Nanobody substitutions at the interface with VAC14 homolog

Target, VAC14 homolog: MSDKDYSPLSSACVRALSDKLYDKRKAAALEIEKMVKDFAAVNNQEQISRLIRVLEEFAMSHNPHTRKGGLIGLAAVAIGLGTRVWHSLFC

Starting nanobody (the binder, numbered sequentially along its chain): QVQLQESGGGLVQAGGSLRLSCVASGRDVSILYTVWFRQAPGKERKFVAAISGDATVYAESVKGRFTISRDNAKNTVHLQMNSLKPEDTAVYYCHSKPFGRGEHYWGKGTQVTVSS

Structure prediction before any mutation:
Amino acid sequence: MSDKDYSPLSSACVRALSDKLYDKRKAAALEIEKMVKDFAAVNNQEQISRLIRVLEEFAMSHNPHTRKGGLIGLAAVAIGLGTRVWHSLFC
Amino acid sequence: QVQLQESGGGLVQAGGSLRLSCVASGRDVSILYTVWFRQAPGKERKFVAAISGDATVYAESVKGRFTISRDNAKNTVHLQMNSLKPEDTAVYYCHSKPFGRGEHYWGKGTQVTVSS
């Protein structure tokens, strides 16, 4: 059992996503894009929804790097899914 | 209920500029993030840019040409589009997620047409 359940994100990905350096946050976002494409390929809507909730939590953080990480992560999900799937998750 | 209204679209020659606005009307709510999407004729709707607080993200195809911003009123998000190309021709939609409640808000879209 993990101390902090940000599943499906690994703790390494969470750290990179919150990094002060844009290049590290961008690399984490590219991993998220790939991850969400893999989830979509097997129709794993539960993991996609869980991922979005985690990233929205990051976007609410008082830490500015974490906020940026949350937003770039959400963008990566939207890019990876395409907006048709993104839209259907929120209708 | 909050409704989003896009405006600022139109016809412009390649190389020109347009400034889109997304105005939230109705009850005053705090917005967590706003995303612009666009849909070209016969194509899927695609991500363009997003803003949350002072954080911004752009699709690769628009980086350096488009700027997303939020004005002082907090209820208006702008998309400044410079160096426009025919490939930017699309209906542009805004999408906002408020703090707290899980409801998402969508605009009806504004047409941008870029002629060569």

All structures and binding effects described here are computed predictions, not experimental results.

(1) The first mutant, A50->L/F99->N, is made from the starting nanobody, which serves as the template. A50 in CDR2 rests against target L71, and F99 in CDR3 against target M60. Predicted binding is weaker, and the template is unchanged. No reliable bound arrangement emerges. Leucine may crowd a space suited to alanine, or polar asparagine may be a poor partner for methionine.

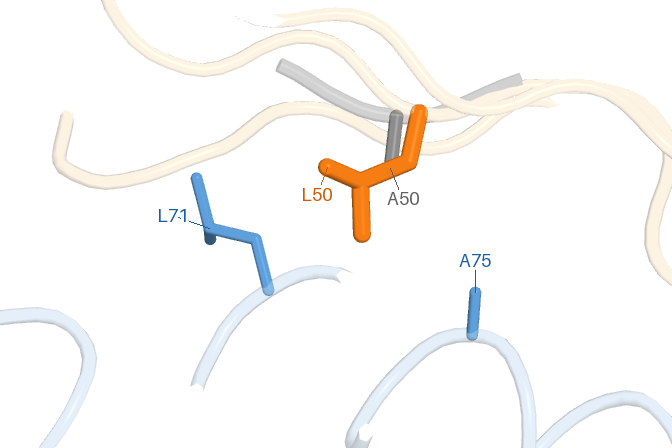
A50->L beside target L71 and A75, with the old side chain gray, the new one orange and target residues blue. These views use one predicted model apiece and draw its polar contacts as dashes; the text follows the consensus of the predictions, so the two can differ.

(2) T56->I/F99->Y changes a CDR2 threonine that only grazes target L71, along with the phenylalanine on target M60. Predicted binding is essentially unchanged, so the template stays. I56 remains marginal and Y99 still lies against M60, probably because tyrosine preserves the aromatic ring.

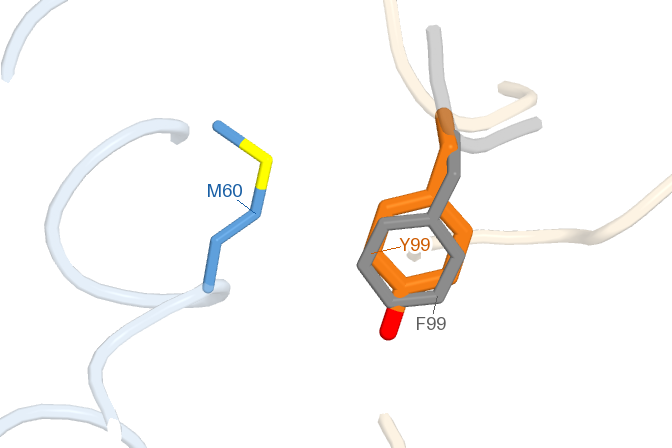
F99->Y beside target M60.

(3) In S52->M/K97->R, the CDR2 serine contacts target L71, while the CDR3 lysine only brushes target E56. This mutant has weaker predicted binding and is dropped. The binder shifts: M52 reaches target L74, A75 and A78, R97 forms a salt bridge with E56, and V35 meets target W86. However, binder L32, F47 and A55 lose target M60, A75 and K68, respectively, which may outweigh the gains.

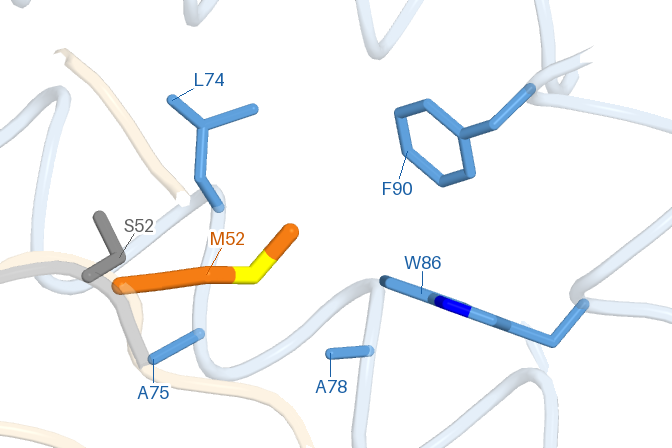
S52->M with target L74, A75, A78, W86 and F90, the old binder superimposed on the new pose.

(4) A50->P/F99->L again replaces the residues facing target L71 and M60. Predicted binding is much weaker, and the template stands. The mutant cannot be placed with confidence. Proline removes a backbone hydrogen-bond donor and could distort the start of CDR2, although its effect cannot be separated from that of leucine.

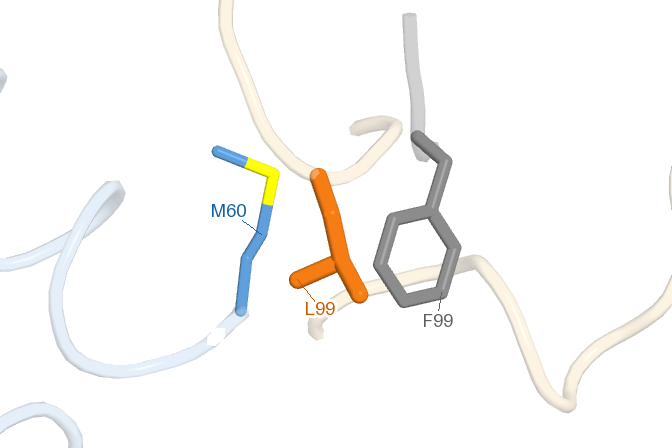
F99->L near target M60, with the mutant superimposed on the template's pose.

(5) L32->V/V57->I shortens a CDR1 residue touching target A59 and M60 and lengthens a CDR2 residue touching target L71 and I72. The prediction is for weaker binding, and neither substitution is kept. V32 retains M60 but loses A59, while I57 adds target A75. The lost contact or crowding around the larger isoleucine could be responsible.

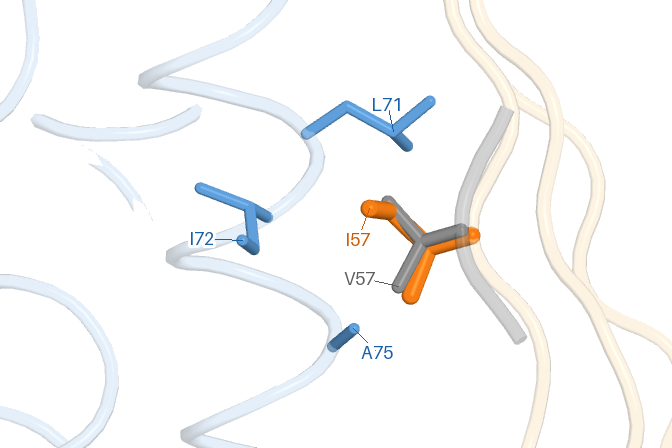
V57->I with target L71, I72 and A75.

(6) I51->V/H104->M alters a CDR2 residue at the fringe of target L71 and a CDR3 histidine lying against target F90. Predicted binding is weaker, leaving the template in place. No dependable complex is obtained, so contacts offer no explanation. Loss of ring-to-ring packing with F90 is one possibility.

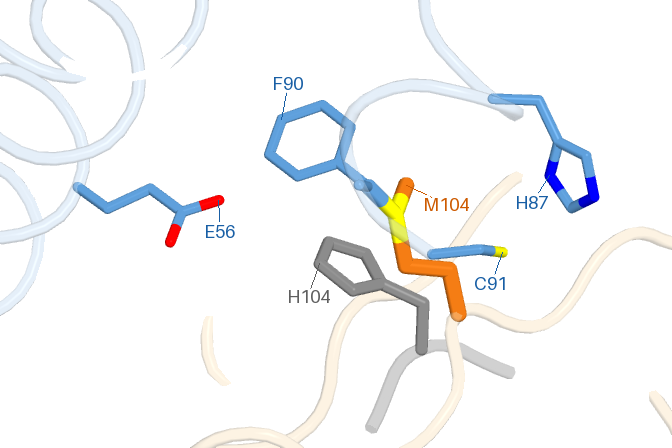
H104->M with target E56, H87, F90 and C91.

(7) S52->Y puts an aromatic ring in place of the small CDR2 serine on target L71. Predicted binding is stronger, and this mutant becomes the template. Y52 spans target A59, M60 and L71, plausibly covering hydrophobic helical surface beyond serine's reach. The binder also repositions. Its H95 hydrogen-bonds to target W86, K97 forms a salt bridge with target E56, and F99 packs against E56, while Y33 releases E56 and L32 releases M60.

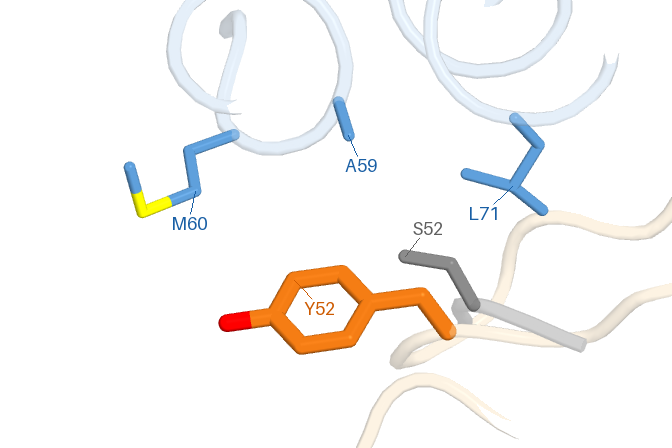
S52->Y with target A59, M60 and L71.

(8) A55->D/E103->Y replaces a CDR2 alanine now touching target R67 and L71, and a CDR3 glutamate that skims target F90. The pair gives stronger predicted binding and is carried forward in the new template. D55 forms a salt bridge with R67, and Y103 packs against target H87; both pairings are chemically complementary and may contribute. As the pose adjusts, binder V35 and H95 meet target A75 and A78, and binder T56 gains a backbone hydrogen bond with target K68. Binder Y33 leaves L71, Y52 leaves target M60, and H95 loses its bond to target W86.

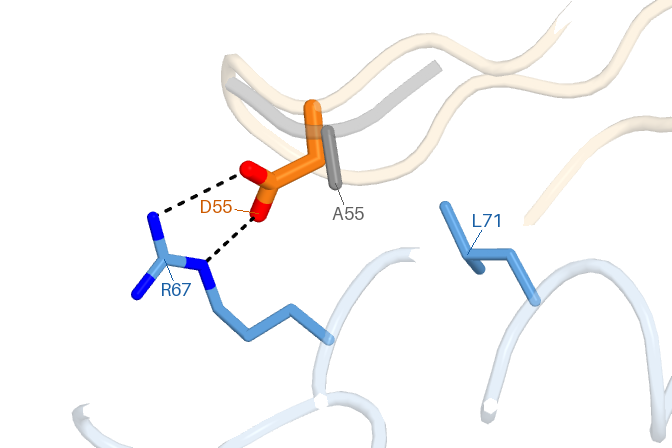
A55->D with target R67 and L71.

(9) D55->A removes the carboxylate paired with target R67 while retaining Y103. Predicted binding becomes weaker, so the template keeps aspartate. A55 still touches R67, but the salt bridge disappears, as do the bond from binder T56 to target K68 and the contact of V35 with target A75. Binder Y33 gains target L71 and a hydrogen bond to the A75 backbone, evidently without compensating. This single substitution supports a contribution from D55 itself.

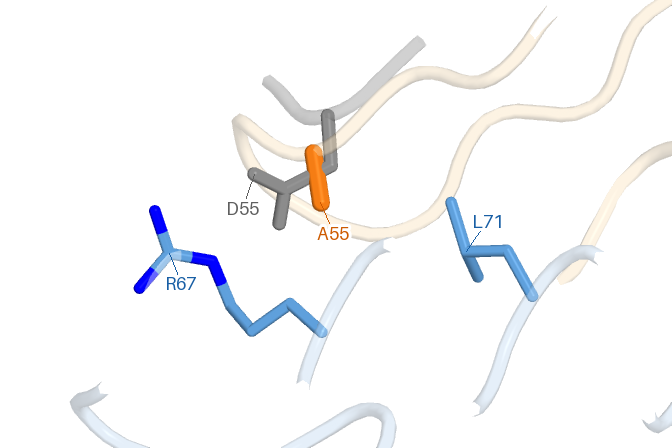
D55->A with target R67 and L71.

(10) V57->R introduces a long, charged side chain where valine nestles against target K68, L71 and I72. Much weaker binding is predicted, and the substitution is discarded. No credible pose results. Arginine probably fits poorly against the hydrophobic residues and may be repelled by K68.

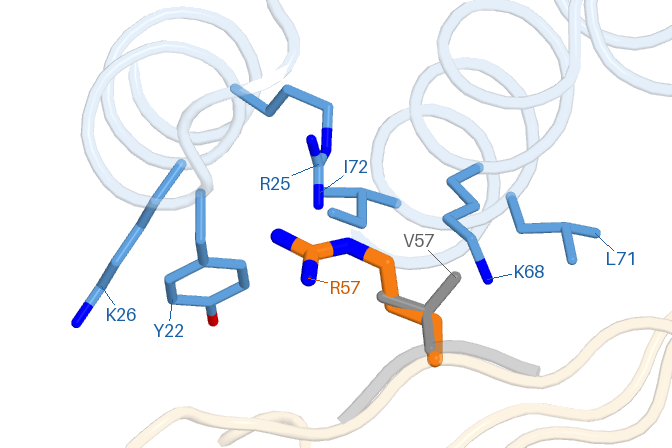
V57->R with target Y22, R25, K26, K68, L71 and I72, the mutant superimposed on the template's pose.

(11) Y33->F/G102->K removes the hydroxyl from a CDR1 ring on target L74 and adds a side chain to a CDR3 glycine scarcely touching target S88. The template is retained because predicted binding is weaker. In a shifted pose, F33 contacts target L71 and L74, and both K102 and H104 meet target F90. Binder F47 gains target I79, and binder E60 pairs with target K26. Yet V35 and F37 lose target A75, and F37 loses I79, suggesting that the new contacts come at the expense of established hydrophobic packing.

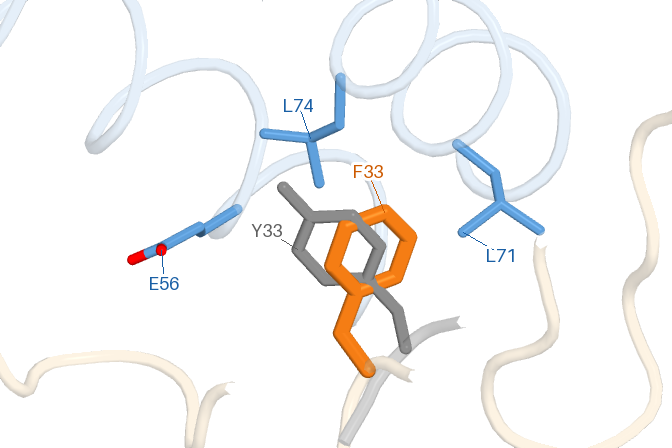
Y33->F with target E56, L71 and L74.

(12) G100->Y enlarges a CDR3 glycine that makes a backbone hydrogen bond with target E56. Predicted binding is weaker, and glycine stays. Y100 preserves the bond and adds packing against target M60, so the contacts do not explain the result. The loop may need a conformation that glycine adopts more easily.

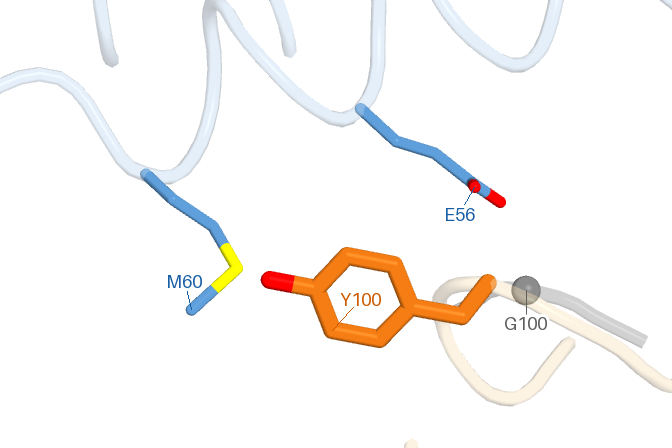
G100->Y with target E56 and M60.

(13) Y33->K exchanges the ring on target L74 for a flexible, positively charged chain. Predicted binding is far weaker, and the template is unchanged. The model finds no convincing placement. Although acidic target E56 is nearby, the likely cost is the loss of ring packing and the placement of a charge beside leucine.

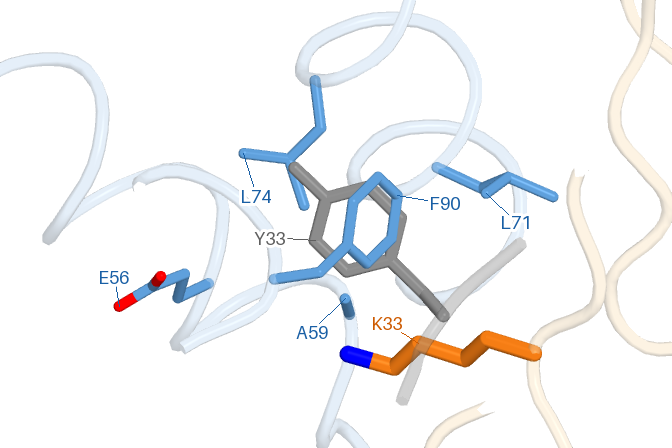
Y33->K with target E56, A59, L71, L74 and F90.

(14) F99->M/R101->Y changes two CDR3 residues: the phenylalanine now contacts target E56, A59, M60 and L74, while the arginine is only loosely near target L89 and F90. With stronger predicted binding, this mutant becomes the template. M99 packs only against E56, Y101 remains peripheral at F90, and binder Y33 regains E56. The contacts give no clear reason for the gain. Flexible methionine may let Y33 settle, but neither substitution can be credited alone.

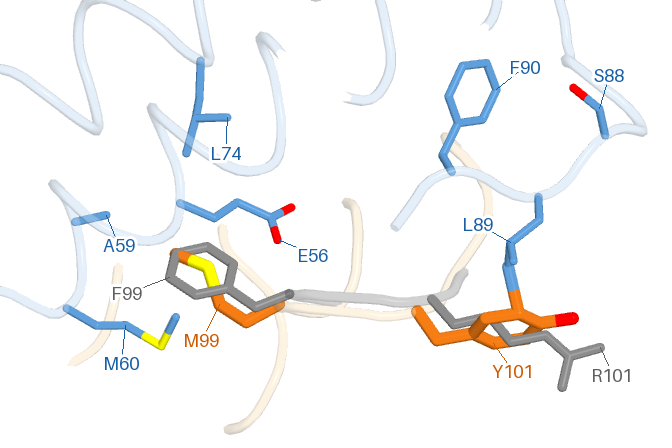
F99->M/R101->Y with target E56, A59, M60, L74, S88, L89 and F90.

(15) G102->S/Y103->N places small polar residues at the glycine bordering target F90 and the tyrosine on target H87. Predicted binding is much weaker, and the pair is rejected. S102 stays marginal, N103 has no persistent target contact, and framework W106 loses target A78. Removal of the ring at 103 is a plausible cause, though replacing glycine may also strain the loop.

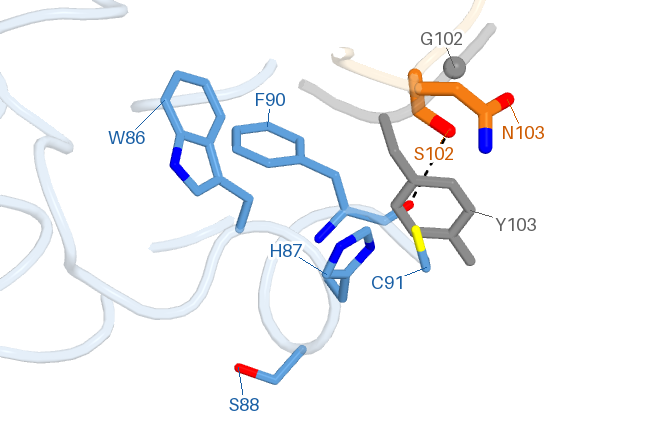
G102->S/Y103->N with target W86, H87, S88, F90 and C91.

(16) Y33->H/Y103->W swaps the rings that contact target E56 and L74, and target H87, respectively. Predicted binding is about the same, so the template keeps both tyrosines. H33 packs against target L71 and L74 and hydrogen-bonds to the L71 backbone, while W103 covers target V85, W86 and H87. Binder F47, Y52 and V57 gain target I72, M60 and L71, respectively. Both positions may tolerate other rings, although opposing effects could cancel.

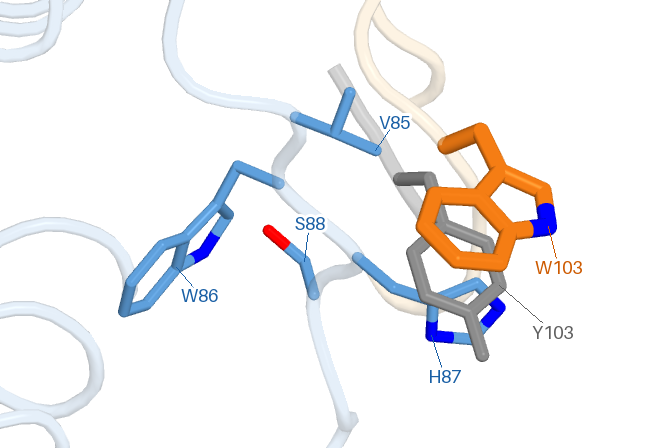
Y103->W with target V85, W86, H87 and S88.

(17) D55->A/Y101->R restores the starting residues at the salt bridge to target R67 and at the edge of target F90. Weaker binding is predicted, and the template holds. A55 touches target R67 and L71 without a charge pair, and R101 only grazes target S88. Binder Y33 trades target E56 for L71 packing and bonds to the L71 and A75 backbones. Binder T56 loses its bond to target K68, and V57 loses target I72. The result agrees with mutant 9 and leaves the role of Y101 unresolved.

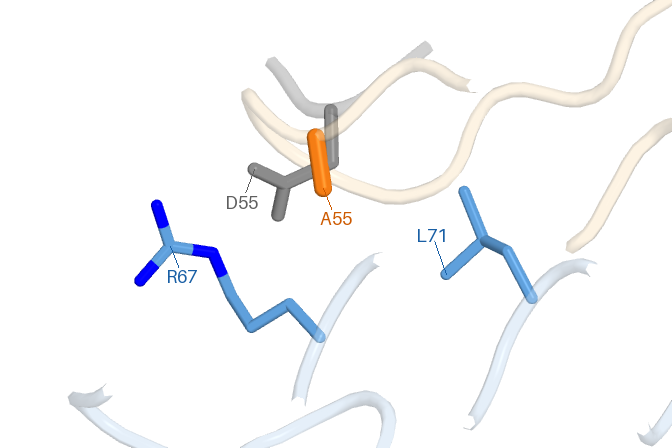
D55->A with target R67 and L71.

The best design overall is mutant 14, carrying S52->Y/A55->D/F99->M/R101->Y/E103->Y. Its interface is modelled with confidence, and its predicted binding is much stronger than that of the starting nanobody.

Final sequence: QVQLQESGGGLVQAGGSLRLSCVASGRDVSILYTVWFRQAPGKERKFVAAIYGDDTVYAESVKGRFTISRDNAKNTVHLQMNSLKPEDTAVYYCHSKPMGYGYHYWGKGTQVTVSS

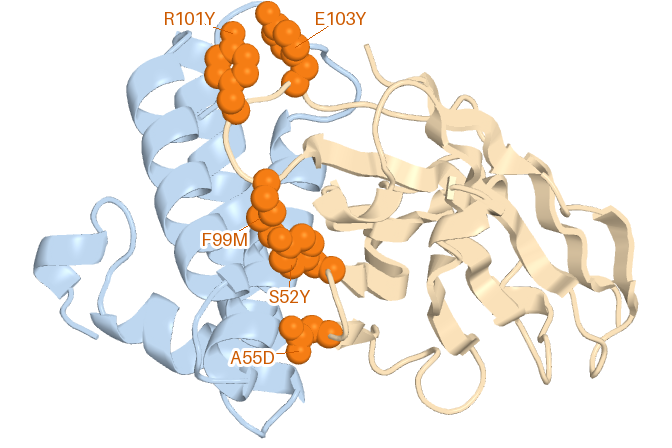
The final complex, with the target pale blue, the binder pale orange and side chains that differ from the start shown as orange spheres.

The predictions favor a binder that covers the target's hydrophobic helical surface and complements the charges beside it. Binder Y33 and Y52 place rings on target L74 and L71, compact V57 fits against target K68 and I72, and V35, F37, F47, H95 and W106 together cover target A75, A78 and I79. Target R67 is best served by an acidic residue at binder position 55, while target E56 takes a salt bridge from K97, a backbone hydrogen bond from G100 and packing from Y33 and M99. At the target's loop, an aromatic residue at binder position 103 appears to suit H87, and W106 engages G82 and T83.

The predictions disfavor positive charge at binder positions 33 and 57, alanine at 55 and a bulky replacement for G100. They also suggest caution in changing A50 or G102, although those were only tested alongside other substitutions. Added contacts alone do not ensure stronger predicted binding, particularly when they displace existing packing.